# Tuning an antibody against an acyl carrier protein

The starting design is an antibody Fv, made of VH and VL chains, whose heavy-chain loops sit against an acidic surface of an acyl carrier protein from Segatella. All structures and effects on binding described here are computed predictions, not laboratory measurements.

Target: MEEKVIELIARVLNVPTTEIDMDTEIGEPDEWDSLHNVEIISQLEKEFNVKITSDMIMDLEDVSDIVSLIEDLTE

Starting design: VH: EVKLVESGGGLVQPGGSLSLSCAASGFTFSIYKMTWVRQPPGKALEWLALINLKKYGDTTEYSASVKGRFTISRDNSQSILYLQMNALRAEDSATYYCTRVRFLTDVFGYWGQGTTLTVSS VL: DIQMTQSPASLSVSVGETVTITCRATKNINNRLAWYQQKQGRSPQLLVYAASKLADGVPSRFSGSGSGTQFSLRINSLQSEDFGNYYCQHVDSLRSTFGGGTKLEIK

Backbone model:
């Protein structure tokens, strides 16, 4: 799961996957602006066939939280 | 598939010590809070301890019934949860379960099969 | 810690009946309540979270309701696989409390 989420984020941000890890904070990379964040959420919903609500988004701090959320929603 | 397997239960004399292990697989172990729950024979579930994530300093919480006697710990590199139990009493006799805490809801979504501790003379 | 009082302690009922199990919290816990089923000789399994939301794979004959301090689990048209023990749980980010349990037996 970790690898899939990291690859998705890197693809949307158009950066090498080596620039994204589990500790990367949401919005910390310059490329991770509000438009890209909306696209990341949209692509996560599509890729994993899940619904991510605004309340869930408010609780996310870093990539590890995104992985944990997706694992919970797909299990 | 998510899998939790407890081990280390057995027979111990009052005042003795025992360490339980919980082997985890099928998920990214290090990003989940983990907890121990026990159930004496024929009795209710009792939450015992919780360990948080490394990014929150691996902080721990204990129920009043075990605080000072039990220690929860984790090895994220091996995906193993531990419970060190000291000063054991007859009332600690139970089946012990490890559980994975869900990220947002804090409910216990996955449980192991349990390992049984008997504290007897 | 918040205490959870669960009732009844046991029920003896027939297949096809409808039952309601209740759980009362000593303080307002909003919707932070879960229900678990434990069949004889098995580990507990999550049934309901957030007081009323069914966990994946749980049959629609189960329903949870309530908020604040009073909560219920209702089982419509009991099946033979539904007999066992049921527990409510108050959930918090760091601590948790289970109710005393309800044993559901065949009459």
């Amino acid at each position: 799961m970790e690898e899939k989420v990291i690859e998705l984020i890197a693809r949307v941000l158009n950066v090498p996957t080596t620039e994204i890890d589990m500790d990367t904070e949401i919005g910390e990379p310059d490329e991770w602006d509000s438009l890209h964040n909306v696209e990341i959420i949209s692509q996560l919903e599509k890729e994993f066939n899940v619904k991510i609500t605004s309340d869930m988004i408010m609780d996310l701090e870093d990539v590890s939280d995104i992985v944990s959320l997706i694992e919970d929603l797909t299990e | 598939e998510v899998k939790l397997v407890e081990s280390g239960g057995g027979l111990v004399q009052p005042g003795g010590s025992l360490s339980l292990s919980c082997a985890a697989s099928g998920f990214t172990f290090s990003i989940y809070k983990m907890t121990w729950v026990r159930q004496p024979p024929g009795k209710a579930l009792e939450w015992l301890a919780l360990i948080n994530l490394k990014k929150y300093g691996d902080t721990t919480e204990y129920s009043a019934s075990v605080k000072g006697r039990f220690t929860i710990s984790r090895d994220n590199s091996q995906s193993i949860l531990y419970l060190q139990m000291n000063a054991l009493r007859a009332e600690d006799s139970a089946t012990y379960y490890c559980t994975r805490v869900r990220f947002l809801t804090d409910v216990f979504g996955y449980w192991g099969q349990g390992t049984t501790l008997t504290v007897s003379s | 810690d918040i205490q959870m009082t669960q009732s009844p302690a046991s029920l003896s009922v027939s297949v096809g009946e409808t039952v309601t199990i209740t759980c009362r919290a000593t303080k307002n816990i909003n919707n932070r309540l879960a229900w678990y089923q434990q069949k004889q000789g098995r580990s507990p399994q999550l049934l309901v979270y957030a007081a009323s939301k069914l966990a994946d794979g749980v049959p629609s004959r189960f329903s949870g309701s309530g908020s604040g301090t009073q909560f219920s689990l209702r089982i419509n048209s009991l099946q033979s696989e539904d007999f066992g023990n049921y527990y409510c749980q108050h959930v918090d980010s760091l601590r948790s409390t289970f109710g005393g349990g309800t044993k559901l037996e065949i009459k």

Numbering is sequential along each chain. Binder residues are marked VH or VL; all others belong to the target.

In CDR-H1, VH Ile31 rests on Val67, while VH Tyr32 lies against Ser68 and hydrogen-bonds to Glu71. In CDR-H2, VH Lys55 forms salt bridges with Asp62 and Asp65.

In CDR-H3, VH Arg100 pairs with Asp72 and Glu75, and VH Arg102 hydrogen-bonds to the Asp72 backbone. VH Phe103 covers Leu60, Asp65, Ser68 and Leu69, VH Leu104 meets Met56 and Asp59, and VH Tyr110 leans on Glu75.

Each candidate is made from, and compared with, the best design so far, called the parent.

## 1. VH I31L+L104N

Does I31L+L104N weaken or strengthen association with the target?

Prediction: Weakens it. No reliable pose emerges. The mutations reshape the side chain on Val67 and put a polar amide where leucine meets Met56 and Asp59. Either could spoil nonpolar packing.

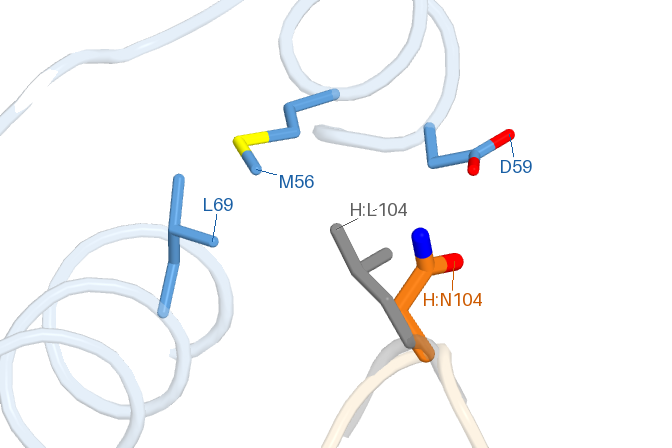
VH L104N overlaid on the parent's pose near Met56, Asp59 and Leu69, with the old side chain gray, the new one orange and target residues blue. Here and below, any dashes link polar atoms that lie close in one sampled model; the text counts only contacts that most of the models share.

## 2. VH I31N

Does I31N retain, exceed or fall short of the parent's binding?

Prediction: Falls short of it. The candidate cannot be placed with confidence. Asparagine is probably too polar to replace isoleucine against the methyl groups of Val67.

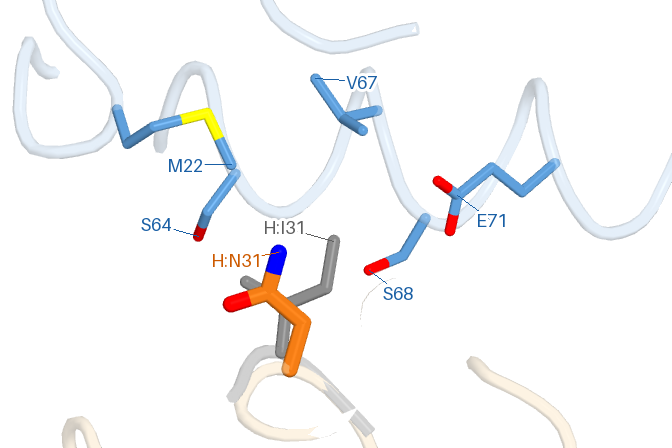
VH I31N beside Met22, Ser64, Val67, Ser68 and Glu71.

## 3. VH F27R+Y56S+Y110F

Does F27R+Y56S+Y110F favour binding or disfavour it?

Prediction: Disfavours it. In the parent, VH Phe27 grazes Glu71 and VH Tyr56 grazes Glu61. Both rings go, and the ring on Glu75 loses its hydroxyl. The pose is uncertain, and no single mutation can be blamed.

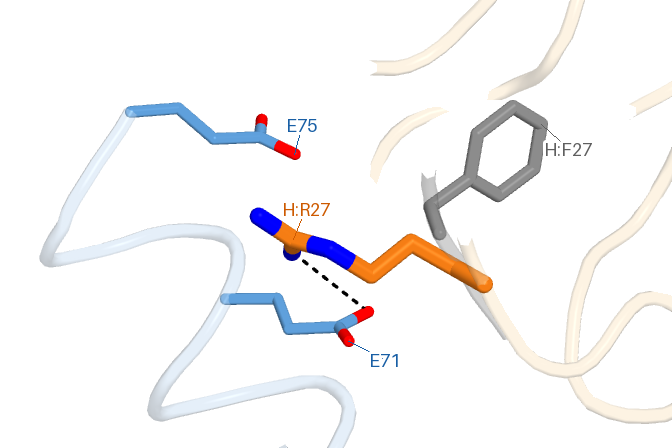
VH F27R near Glu71 and Glu75.

## 4. VH F27L+R102Y+F103Y

Does F27L+R102Y+F103Y weaken or strengthen the association?

Prediction: Weakens it. The candidate finds no dependable pose. Losing a positive charge beside Asp72, adding a hydroxyl near Leu60 and Leu69, or removing the ring near Glu71 could each contribute.

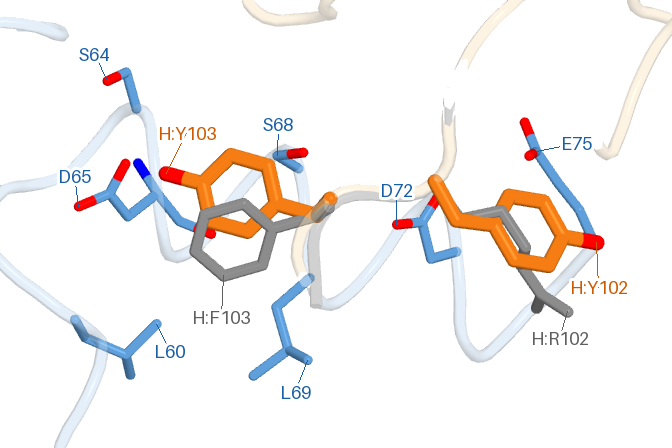
VH R102Y+F103Y overlaid on the parent's pose near Leu60, Leu69, Asp72 and Glu75.

## 5. VH Y32R

Does Y32R retain, exceed or fall short of the parent's binding?

Prediction: Exceeds it. Arginine keeps the contact with Ser68 and replaces tyrosine's hydrogen bond to Glu71 with salt bridges to Glu71 and Asp72. Its long, positive side chain seems well matched to these neighbouring acids. Elsewhere, VH Val2 meets Glu75 and the VH Thr28 backbone bonds to Glu71. This candidate becomes the parent.

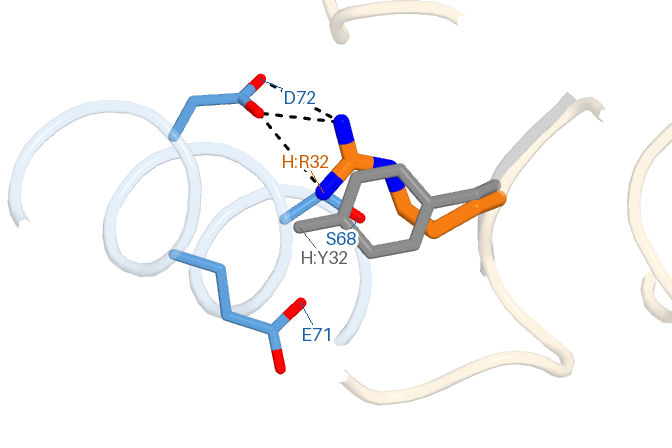
VH Y32R with Ser68, Glu71 and Asp72.

## 6. VH D58E+Y110T

Does D58E+Y110T favour binding or disfavour it?

Prediction: Favours it. VH Thr110 hydrogen-bonds to Glu75, where tyrosine simply rests against it, and the bond from VH Arg102 to the Asp72 backbone reappears. VH position 58 makes no lasting contact with either side chain. The contacts point toward Y110T, but neither mutation is tested alone. Both carry forward.

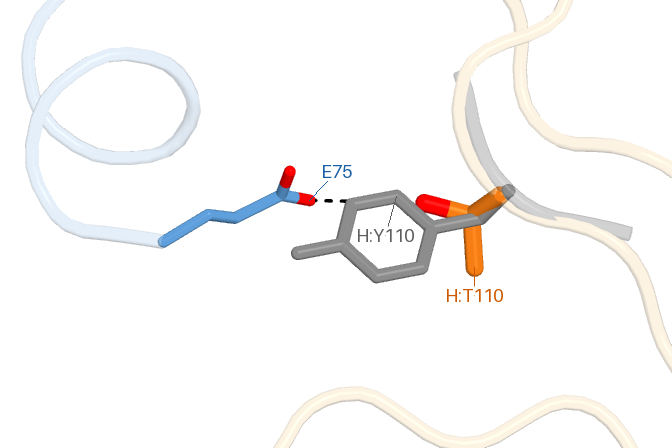
VH Y110T beside Glu75.

## 7. VH T28L

Does T28L weaken or strengthen the association?

Prediction: Does neither, it seems. Leucine keeps the backbone hydrogen bond to Glu71, loses threonine's side-chain bond to it, and gains contact with Glu2. Gain and loss may roughly cancel, and the parent stays.

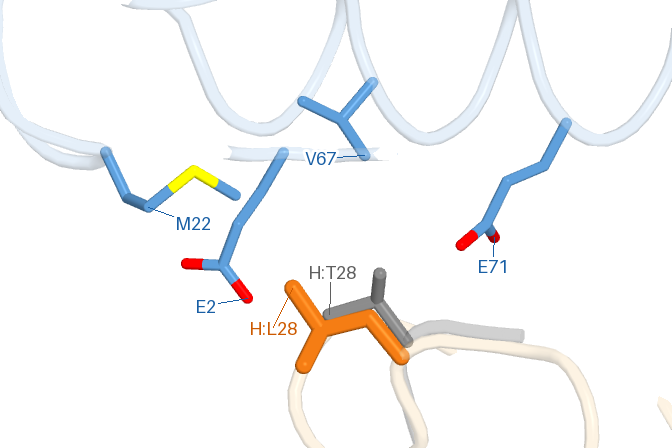
VH T28L among Glu2, Met22, Val67 and Glu71.

## 8. VH T28W+I31R

Does T28W+I31R retain, exceed or fall short of the parent's binding?

Prediction: Falls far short. In the parent, VH Ile31 nestles among Met22, Ser64, Val67 and Ser68. Arginine may fit poorly in this partly nonpolar site, while tryptophan removes the hydroxyl that bonds to Glu71. Without a trustworthy pose, both explanations remain open.

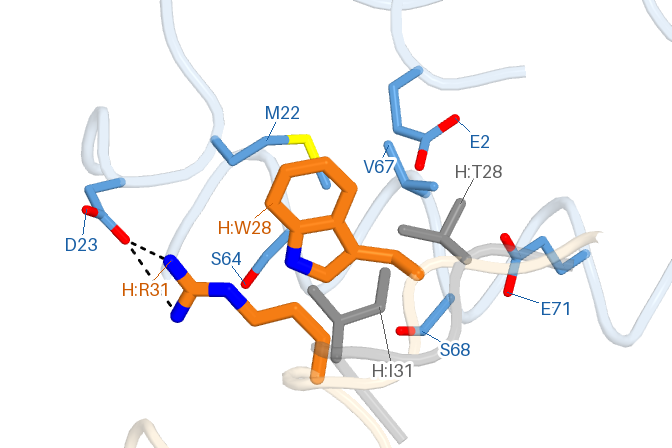
VH T28W+I31R near Glu2, Met22, Val67 and Glu71.

## 9. VH F27L+R100Y

Does F27L+R100Y favour binding or disfavour it?

Prediction: Disfavours it. VH Tyr100 offers only a hydrogen bond to Glu75 in place of salt bridges to Asp72 and Glu75, and VH Arg102 loses its bond to the Asp72 backbone. VH Leu27 skims Glu71 as phenylalanine does. The lost charge is a plausible cause, though F27L may contribute.

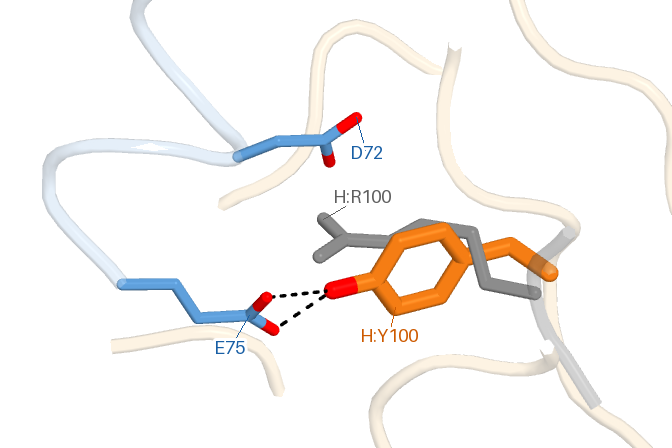
VH R100Y with Asp72 and Glu75.

## 10. VH F27S

Does F27S weaken or strengthen the association?

Prediction: Weakens it greatly. The faint contact with Glu71 disappears, as does the bond from VH Arg102 to the Asp72 backbone, although VH Arg100 gains a salt bridge to Glu71. These changes hardly explain so large an effect. The ring may support the loop's shape from within.

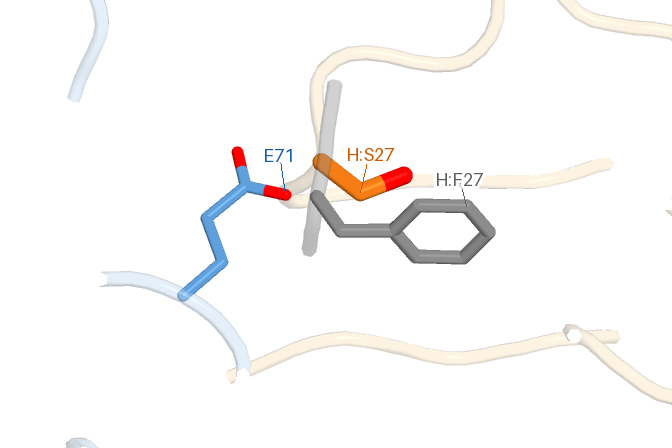
VH F27S near Glu71.

## 11. VH T28S+L104K

Does T28S+L104K retain, exceed or fall short of the parent's binding?

Prediction: Falls far short. No convincing pose appears. Serine keeps a hydroxyl that might still reach Glu71, whereas lysine puts a charge where leucine lies against Met56 and Asp59. That site may prefer a nonpolar group despite its acid, but the mutations are not separated.

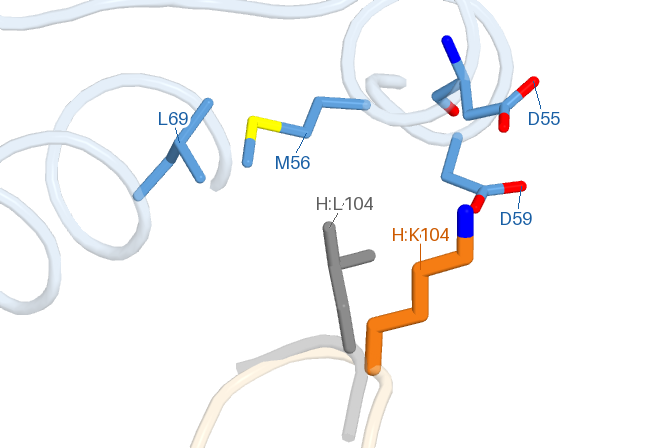
VH L104K overlaid on the parent's pose near Asp55, Met56, Asp59 and Leu69.

## 12. VH R102L

Does R102L favour binding or disfavour it?

Prediction: Strongly disfavours it. Leucine still touches Asp72, but its side chain can neither bond to that residue's backbone nor offset its charge. Packing alone appears insufficient here.

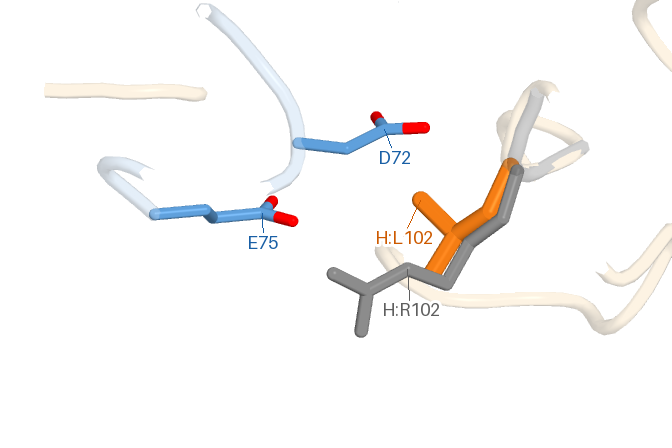
VH R102L beside Asp72 and Glu75.

## 13. VH T28Y+R102H

Does T28Y+R102H weaken or strengthen the association?

Prediction: Weakens it. VH Tyr28 reaches Glu2 and Met22 but bonds to Glu71 only through its own backbone. VH His102, shorter than arginine and mostly neutral, touches Asp72 without the hydrogen bond. The lost polar contacts may outweigh the added packing.

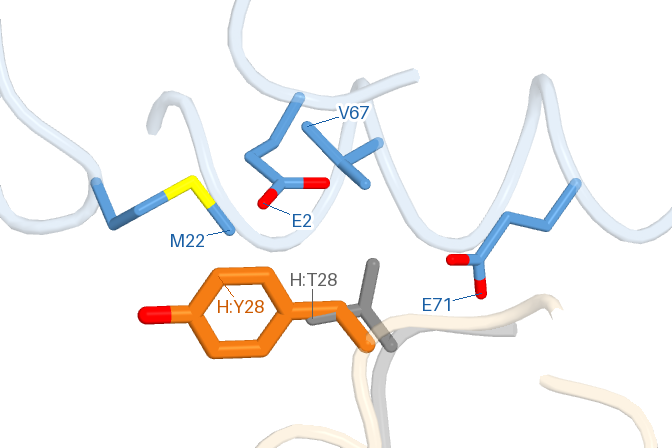
VH T28Y among Glu2, Met22, Val67 and Glu71.

## 14. VH V101L

Does V101L retain, exceed or fall short of the parent's binding?

Prediction: Exceeds it. Neither side chain touches the target consistently, so contacts do not explain the gain. The larger leucine might steady CDR-H3 between its arginines. The mutation is kept.

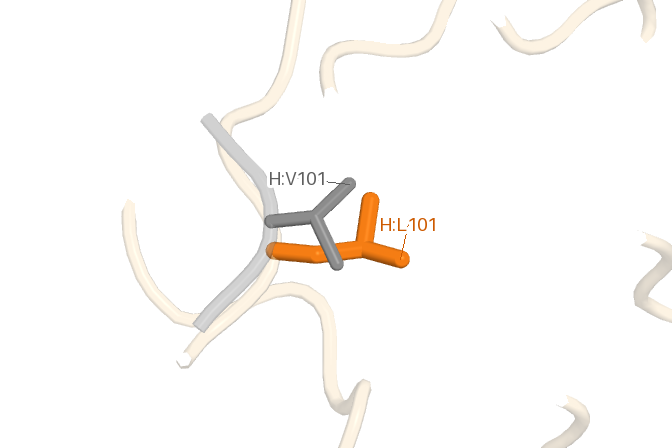
VH V101L, with no target residue close enough to draw.

## 15. VH S30D+F103I+T110V

Does S30D+F103I+T110V favour binding or disfavour it?

Prediction: Favours it. VH Ile103, still hydrophobic, preserves phenylalanine's contacts, including its backbone bond to Asp72. VH Val110 rests on Glu75, which threonine only brushes in this parent. VH Asp30, like serine, makes no steady contact.

Elsewhere, VH Arg32 gains a bond to the Ser68 backbone, and new salt bridges join VH Lys55 to Glu61 and VH Arg102 to Glu75. VH Val2 leaves Glu75 and VH Leu104 leaves Met56. The loops may settle better against the acids, though no mutation earns individual credit. All three carry forward.

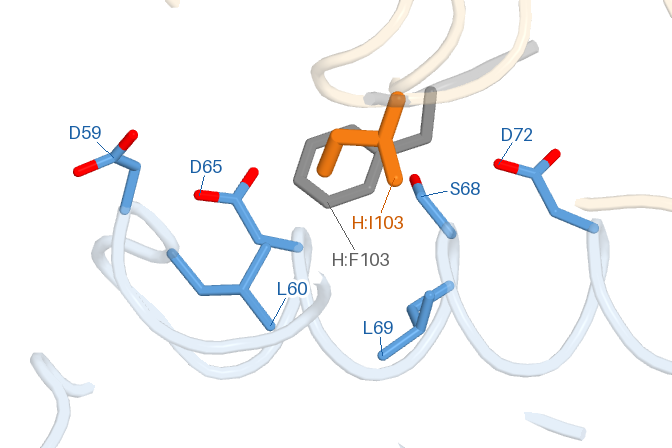
VH F103I among Leu60, Asp65, Ser68, Leu69 and Asp72.

## 16. VH V110Y

Does V110Y weaken or strengthen the association?

Prediction: Weakens it greatly. Replacing the valine against Glu75 leaves no reliable pose. The starting design accommodates tyrosine here, but the ring may be too bulky for the interface as it now sits.

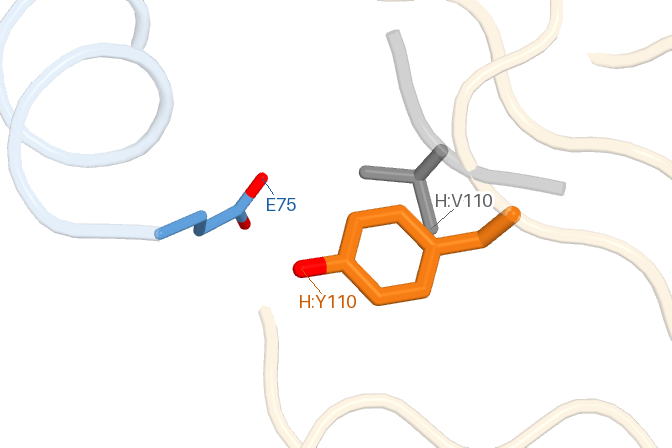
VH V110Y beside Glu75.

## 17. VH R100F+L101F+G109D

Does R100F+L101F+G109D retain, exceed or fall short of the parent's binding?

Prediction: Falls far short. The mutations remove the arginine bridging Asp72 and Glu75, enlarge a residue that now grazes Asp72, and place an acid near Glu75. Lost attraction, crowding and repulsion are all plausible, but the pose is too uncertain to tell.

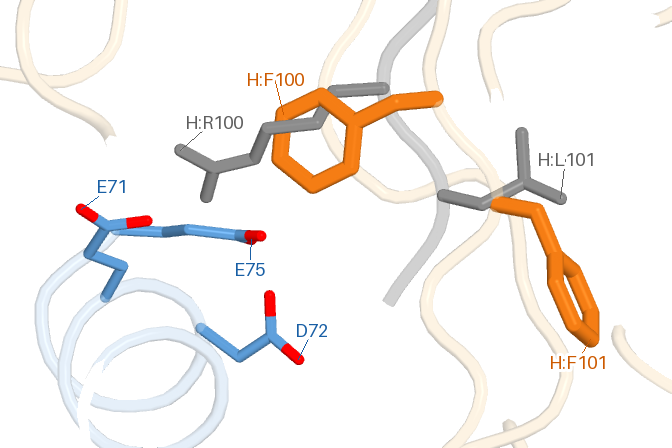
VH R100F+L101F overlaid on the parent's pose near Glu71, Asp72 and Glu75.

## 18. VH I103F+V110Y

Does I103F+V110Y favour binding or disfavour it?

Prediction: Strongly disfavours it. Rings return to the positions facing Leu60 and Leu69 on one hand and Glu75 on the other, and no dependable pose results. V110Y alone causes a large predicted loss, so this says little about I103F.

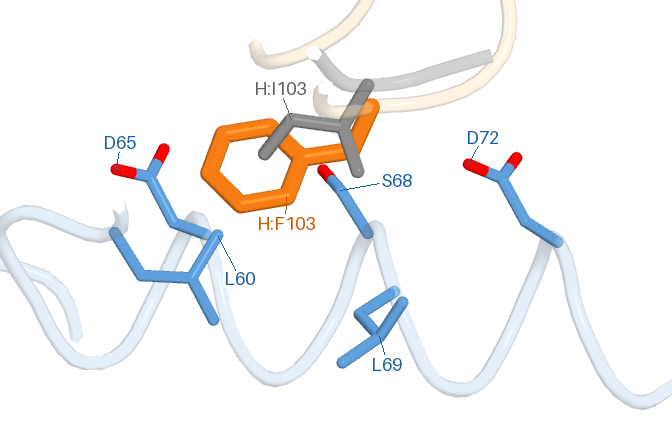
VH I103F overlaid on the parent's pose near Leu60, Asp65, Ser68, Leu69 and Asp72.

## What this target wants from a binder

Candidate 15 is the best overall and is predicted to bind far better than the starting design. It carries VH S30D+Y32R+D58E+V101L+F103I+Y110V, with VL unchanged.

Final design: VH: EVKLVESGGGLVQPGGSLSLSCAASGFTFDIRKMTWVRQPPGKALEWLALINLKKYGETTEYSASVKGRFTISRDNSQSILYLQMNALRAEDSATYYCTRLRILTDVFGVWGQGTTLTVSS VL: DIQMTQSPASLSVSVGETVTITCRATKNINNRLAWYQQKQGRSPQLLVYAASKLADGVPSRFSGSGSGTQFSLRINSLQSEDFGNYYCQHVDSLRSTFGGGTKLEIK

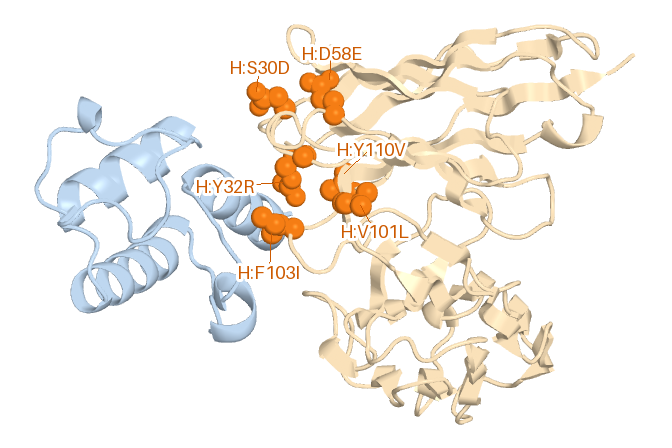
The final complex, with the target pale blue, the binder pale orange and side chains that differ from the start as orange spheres.

The predictions favour long, positive side chains facing the target's acids. VH Arg32, VH Arg100 and VH Arg102 together engage Glu71, Asp72 and Glu75. VH Lys55 pairs with Glu61, Asp62 and Asp65, and VL Lys53 with Asp55. VH Thr28 and VH Tyr56 add hydrogen bonds to Glu71 and Glu61, respectively.

Between these charges, they favour nonpolar side chains: VH Ile31 against Met22 and Val67, VH Ile103 against Leu60 and Leu69, and VH Leu104 against Asp59 and Leu60. They also favour a compact residue at VH position 110, along with VH Phe27 and VH Leu101, which matter despite scarcely touching the target.

The predictions argue against removing the CDR-H3 arginines, putting serine at VH position 27, or restoring tyrosine at VH position 110. They also discourage polar or charged residues at VH position 31 and, on the evidence of paired mutations only, VH position 104. Even on this acidic surface, added positive charge appears useful only where it can reach an acid without displacing nonpolar packing.